Sequence edits to a minibinder against YlbF/YmcA

The starting design is a 92-residue minibinder that lays its helices and a long loop across a mostly helical face of the control of competence regulator ComK, YlbF/YmcA, from unclassified Lachnospiraceae. All complexes here are modeled, and every binding outcome is a prediction drawn from them, not a measurement.

Target sequence: MTDLTSMSNQVVEAIRNTPEYAEFIRLLNKLREDPELYRRVDEMRDKNFLIQQGDIGDPYDMMDALTNEYEDVINNKSVGEFINAEVALCRMIHEFNRNVTAGLEIE

Starting design: QSSYRSYYQPRMQFPRYSFNYSLLKGVRYIVRRRNRGSSDPLSEEIEELMEKLIENADEFDYQDVVEFYNKVKESGGDKKKIIRLMRELLEQ

A model of the two together, with the target as the first chain:
């Protein structure tokens, strides 16, 4: 167990040293320079998380309401850059997870 | 309702699911509603393409996923148009 913990910490440090992580942090900090926009992005992300959980109402109606309420945020260039950086980092983490599960051969 | 996310769920300092995933899941709900009870070949193809889109959610540019979402909302029940939109996004 301690060996897995040590290896996990090494994976975290490896991720921290990627250009994907650096770009995500850079864009997050840039977004924080506009506190009202940052607040609205954070609200949008929270509502999106609740929709993903699937325990509040009709997911389609909830997602439609979300995209209408946050249309200006969703179409904002700086927000789009930030979200793309988040997606790129997600892709990297999902690939790592997929490699681990494939390596265990339990599929 | 006293389950605080930070106390009772696995902590993720980074979002577990991207916004692309959320938008694509939203599309899946739209098409499943429109195709409820349907088992024709176009509906089956939509399901197959939808699963490929969700599996590859993080491979797409965010703005393209937003555009795709809006176009599916506007398409109504035109299954051939939806299939074309899905194929176009997958080819990016």
């Amino acid at each position: 167990m301690t060996d897995l913990t040590s290896m996990s910490n090494q994976v975290v440090e490896a991720i921290r040293n990627t250009p994907e992580y650096a770009e995500f942090i850079r864009l997050l900090n840039k977004l924080r320079e506009d506190p009202e926009l940052y607040r609205r992005v954070d609200e949008m992300r929270d509502k999106n998380f609740l929709i993903q959980q699937g325990d509040i109402g009709d997911p389609y109606d909830m997602m439609d309401a979300l995209t209408n309420e946050y249309e200006d945020v969703i179409n904002n260039k700086s927000v789009g850059e930030f979200i793309n950086a988040e997606v790129a980092l997600c892709r990297m983490i999902h690939e790592f997870n997929r490699n681990v599960t494939a390596g265990l051969e339990i599929e | 309702q006293s389950s605080y996310r930070s106390y009772y769920q696995p902590r993720m300092q980074f979002p577990r699911y991207s916004f692309n995933y959320s938008l694509l899941k939203g599309v899946r709900y739209i098409v499943r509603r429109r195709n409820r009870g349907s088992s024709d070949p176009l509906s089956e193809e939509i399901e197959e393409l939808m699963e490929k889109l969700i599996e590859n959610a993080d491979e797409f540019d965010y703005q393209d996923v937003v555009e795709f979402y809006n176009k599916v909302k506007e398409s109504g029940g035109d299954k051939k148009k939806i299939i074309r939109l899905m194929r176009e996004l997958l080819e990016q």

On binder helix 2, F19 sits among target M44, N48, L66 and I83, while Y29 and I30 lean on target Y60. On helix 4, Y62 meets target G80 and I83, V66 meets target I74, Y69 rests on target T67, and K73 forms a salt bridge with target D64. Binder F14, in the loop, covers target L89, C90 and I93. Each trial edits the binder and is compared with the parent sequence, the best design up to that point.

Trial 1, R33M+E59D, leaves predicted binding about the same. Binder R33, on helix 2, only grazes target D58 and Y60, and methionine finds no lasting partner. On helix 3, either acid at position 59 just brushes target R91. The binder shifts, but there is little contact to lose here, and neither edit is kept.

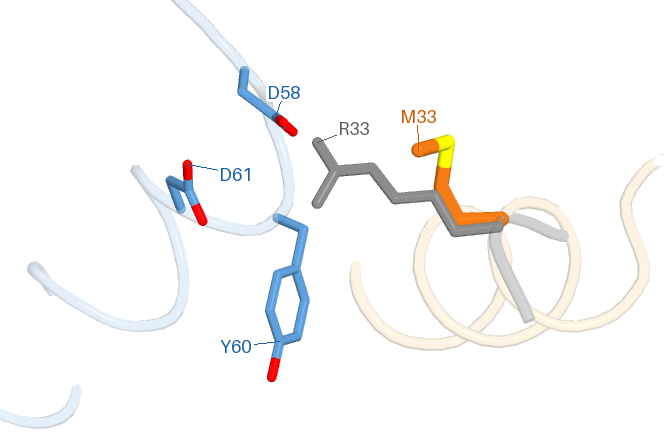
R33M near target D58, Y60 and D61, with the old side chain gray, the new one orange and target residues blue. Only one of the repeated predictions is pictured each time, with dashes for its possible hydrogen bonds; the text goes by what most predictions agree on, which may be fewer bonds.

Trial 2, Y21H, is computed to be neutral and is not kept. The helix 2 tyrosine skims target Q52, whereas histidine makes no steady contact. Binder R16 gains a backbone hydrogen bond to target H94, without evident benefit.

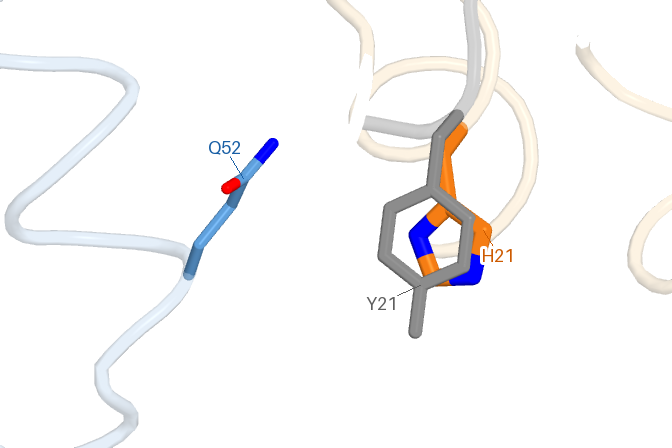
Y21H beside target Q52.

Trial 3, F14Y+K73E, is predicted to bind worse and is dropped. The variant cannot be placed reliably, so any explanation rests on the old contacts. Tyrosine would bring a hydroxyl to the nonpolar patch of target L89, C90 and I93, and glutamate would replace the salt bridge to target D64 with like charges. Either could be responsible.

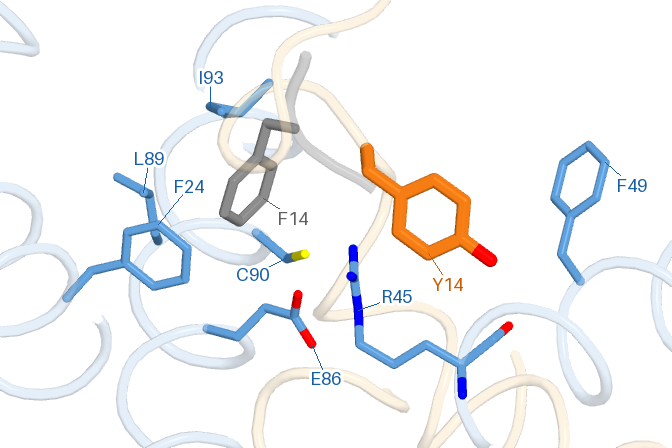
F14Y laid onto the earlier pose, with target residues including L89, C90 and I93.

Trial 4, R5M+S22G, comes out level in the prediction, so the parent sequence stands. Position 5, on binder helix 1, has no steady contact with either side chain. Glycine on helix 2 gives up the serine's hydrogen bonds to target N48 and Q52, which suggests that those bonds add little.

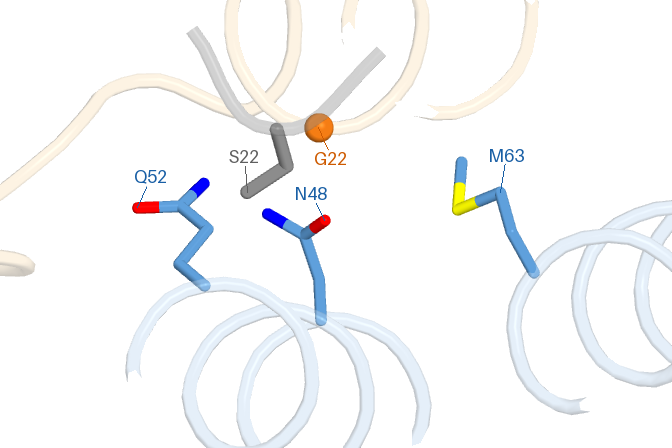
S22G with target N48, Q52 and M63.

Trial 5, F19Q+Y69W, is computed to be unfavorable and is discarded. No dependable pose emerges. Glutamine would put a polar amide among target M44, L66 and I83, where phenylalanine offers a nonpolar ring, and tryptophan may be too bulky near target T67. The two effects cannot be separated.

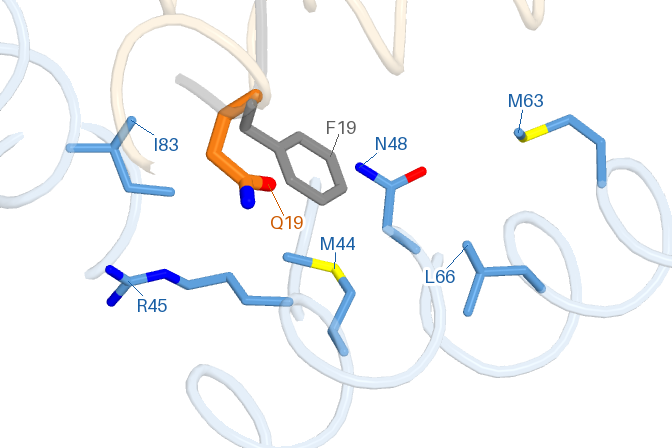
F19Q with target residues including M44, N48, L66 and I83.

Trial 6, S22G+Y69F, is predicted to bind better, and both edits enter the parent sequence. Without its hydroxyl, the helix 4 ring leaves target T67 and settles against target Y60, M63 and D64, where the aromatic and methionine side chains plausibly suit a nonpolar partner. Binder G22 again loses the hydrogen bonds to target N48 and Q52. Because S22G is part of a neutral pair in trial 4, Y69F is the likelier contributor, though it is not tested alone.

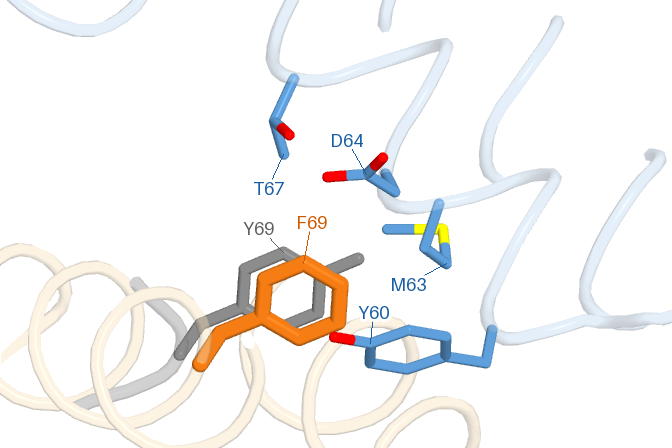
Y69F with target Y60, M63, D64 and T67.

Trial 7, F14L+F69Y, comes out behind in the prediction and is not kept. Leucine in the loop fails to hold the phenylalanine's contacts with target L89, C90 and I93, and the restored tyrosine moves from target Y60, M63 and D64 back to T67. The pose shifts, and binder Y29 parts from target D58. Lost packing at either site could account for the result.

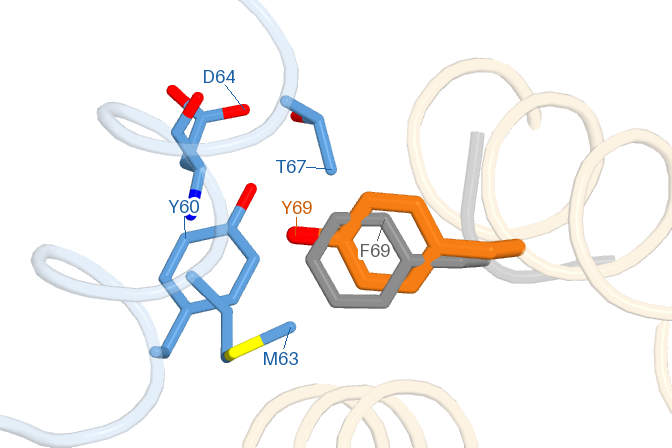
F69Y with target Y60, M63, D64 and T67.

Trial 8, R11E+Q13F, makes no clear difference to predicted binding and is set aside. Binder position 11 trades salt bridges with target D42 and D46 for contact with target F49, while position 13 moves from that ring to target L89. As the pose changes, binder F14 loses its patch, but P15 reaches target H94 and Y17 gains backbone hydrogen bonds to target N48 and Q52. The loop seems able to offset losses by rearranging.

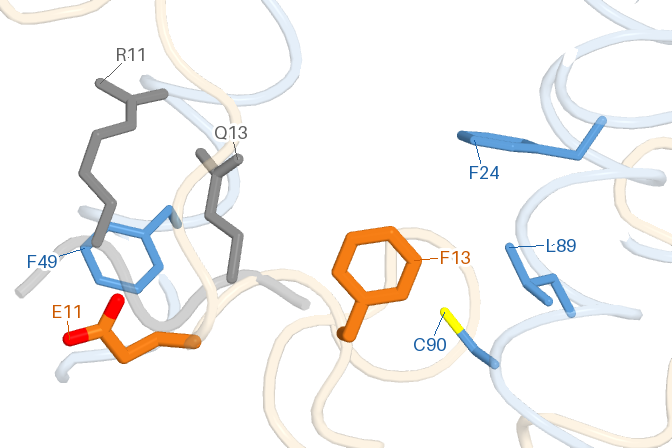
R11E+Q13F with target F24, F49, L89 and C90, the old binder laid onto the new pose.

Trial 9, S18G+V27A, is predicted to bind worse, and the parent sequence stays. Glycine keeps the loop's backbone hydrogen bond to target Q52 but loses the serine's contact with target C90, and alanine on helix 2 gives up a faint touch on target Y60. The binder shifts, gaining contacts at target N48 and Q52 while its own D58 leaves target V87. Reduced packing or a floppier loop may outweigh the gains.

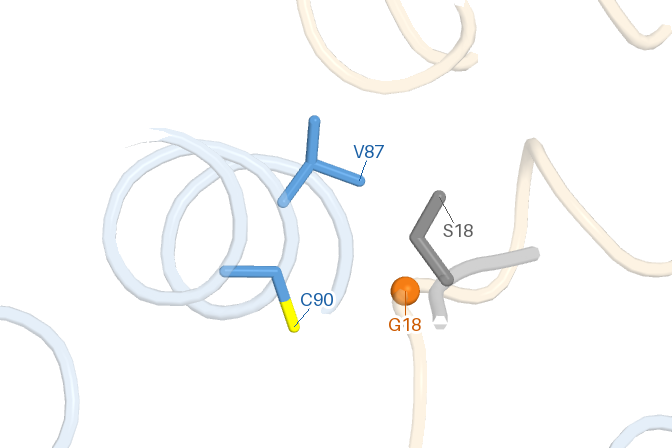
S18G near target V87 and C90.

Trial 10, Y62F, comes out far ahead in the prediction and is carried forward. The helix 4 residue still lies against target I74 and I83 and keeps its backbone hydrogen bond to target N84, but no longer contacts target G80. Elsewhere, binder Y17 gains a backbone hydrogen bond to target Q52, and F14 leaves target C90. This lone edit plausibly spares the cost of stripping water from a hydroxyl beside two isoleucines, although the modest contact changes do not explain so large a gain.

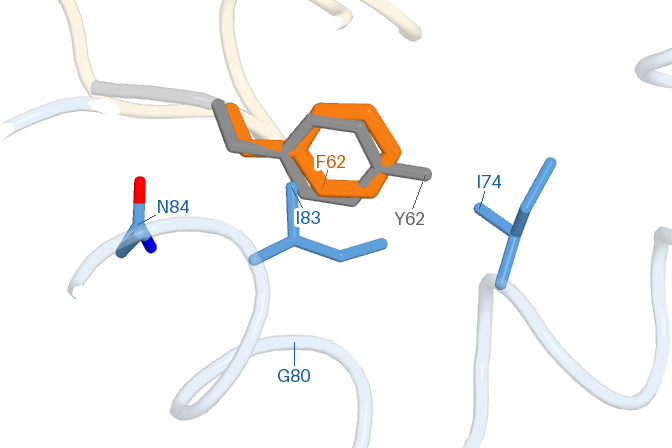
Y62F with target I74, G80, I83 and N84.

Trial 11, L23F+F69Y, is computed to be strongly unfavorable and is rejected. On helix 2, phenylalanine keeps the leucine's contact with target M63 and extends to T67. Binder Y69 meets those same two residues and abandons target Y60 and D64, so the rings may compete for space. The pose also moves, and binder E59 loses a salt bridge with target R91.

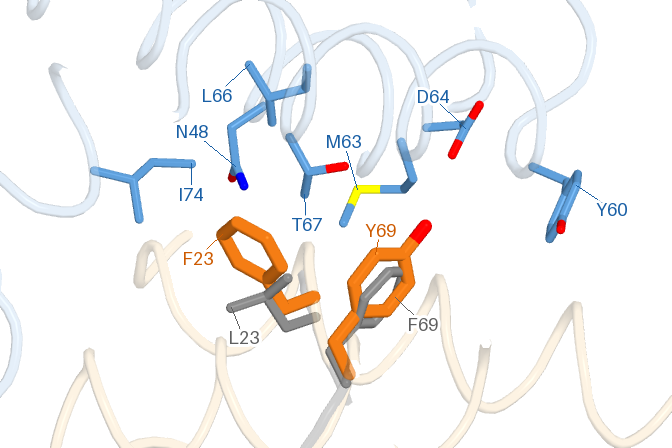
L23F+F69Y with target residues including Y60, M63, D64 and T67.

Trial 12, R33S+F69Y, falls far behind in the prediction and is dropped. In this parent sequence, binder R33 forms a salt bridge with target D58, which serine cannot replace, and binder Y29 also loses that aspartate. Tyrosine at 69 again exchanges target Y60 and D64 for T67. Its recurrence in losing variants suggests that the hydroxyl is unwelcome, though another edit accompanies it each time.

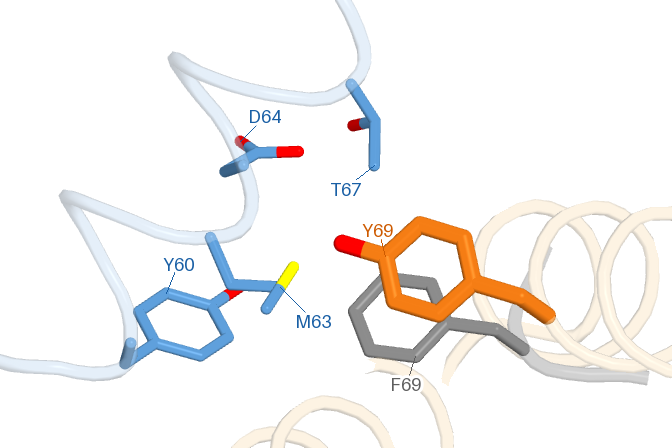
F69Y beside target Y60, M63, D64 and T67.

Trial 13, M12L+F14N, is computed to be favorable, and both loop edits are kept. Binder M12 has no stable partner, whereas leucine lies against target E86 and C90. Position 14, by now resting only on target L89, becomes an asparagine that grazes target C90 and H94. Binder K25 also gains a hydrogen bond to target Q52. The loop's nonpolar contact appears to pass from position 14 to 12, but the credit belongs to the pair.

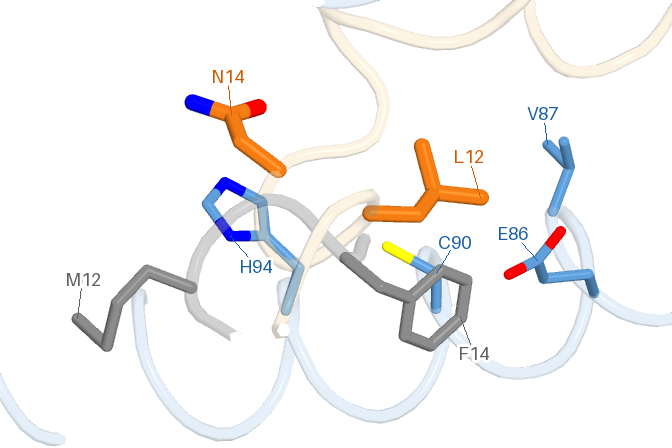
M12L+F14N with target E86, V87, C90 and H94, the old binder laid onto the new pose.

Trial 14, R11I+V66K, is predicted to bind worse and is not adopted. Isoleucine forfeits the arginine's salt bridges with target D42 and D46 and moves to target E86, which binder L12 vacates. Lysine on helix 4 retains contact with target I74 and adds a hydrogen bond to target N75. The lost charge pairs are a plausible cause, as is placing a charge beside a nonpolar side chain.

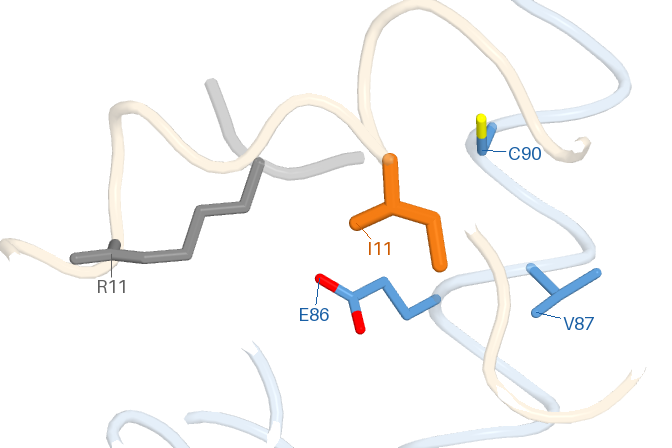
R11I with target E86, V87 and C90, the old binder laid onto the new pose.

Trial 15, F19L+Y29S, comes out ahead in the prediction, and both edits join the parent sequence. Leucine holds target N48 and I83 while releasing M44 and R45. Serine hydrogen-bonds to target D58, which the tyrosine merely rests against, and touches target P59 and Y60. Binder R33 gains a salt bridge with target D61, and the loop trades backbone hydrogen bonding at target Q52 for N48. The smaller side chains together may let helix 2 seat more comfortably.

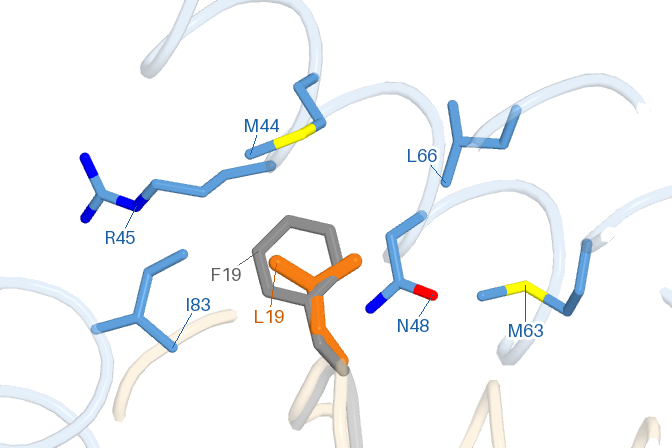
F19L with target residues including M44, R45, N48 and I83.

Trial 16, R16P+I30L, is predicted to bind about as well as the parent sequence and is not kept. Loop residue R16 has no steady contact, and proline only brushes target Q52. Leucine meets target Y60 just as isoleucine does, so this looks like a conservative swap. Binder D58 moves its packing from target R91 to V87.

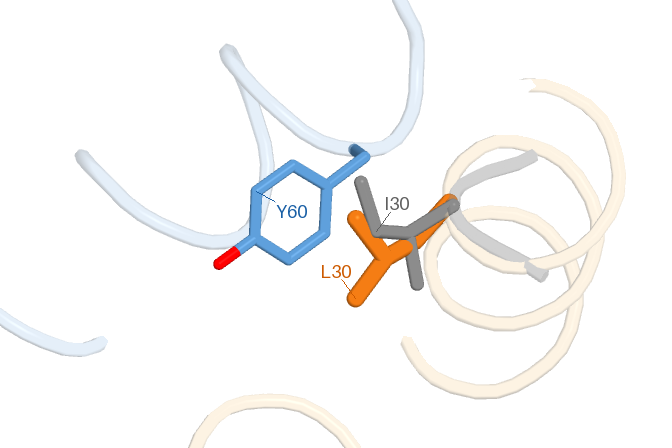
I30L beside target Y60.

The best design overall comes from trial 15. It carries M12L+F14N+F19L+S22G+Y29S+Y62F+Y69F and is predicted to bind far better than the start, with a confidently modeled interface.

Final design: QSSYRSYYQPRLQNPRYSLNYGLLKGVRSIVRRRNRGSSDPLSEEIEELMEKLIENADEFDFQDVVEFFNKVKESGGDKKKIIRLMRELLEQ

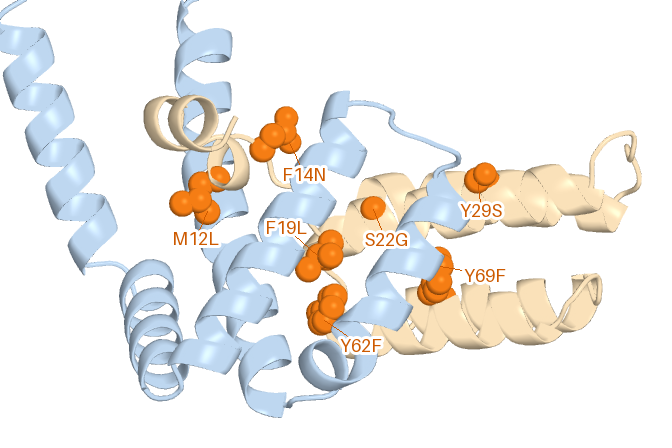
The whole final complex, with the target pale blue, the binder pale orange and side chains that differ from the start as orange spheres.

For this target, the predictions favor phenylalanines on binder helix 4: F62 against target I74 and I83, the best-supported choice, and F69 against target Y60, M63 and D64. Aliphatic side chains extend that packing, with binder L19 on target N48 and I83, L23 on target M63, V66 on target I74, L12 on target E86, and isoleucine or leucine at 30 on target Y60.

Around these, the favored design meets the target's acids with positive or polar groups: binder R11 with target D42 and D46, R33 with target D58 and D61, K73 with target D64, and S29 with target D58. The predictions argue against tyrosine at 62 and, from paired edits only, against tyrosine or tryptophan at 69, glutamine at 19, glycine at 18, lysine at 66 and an acid at 73.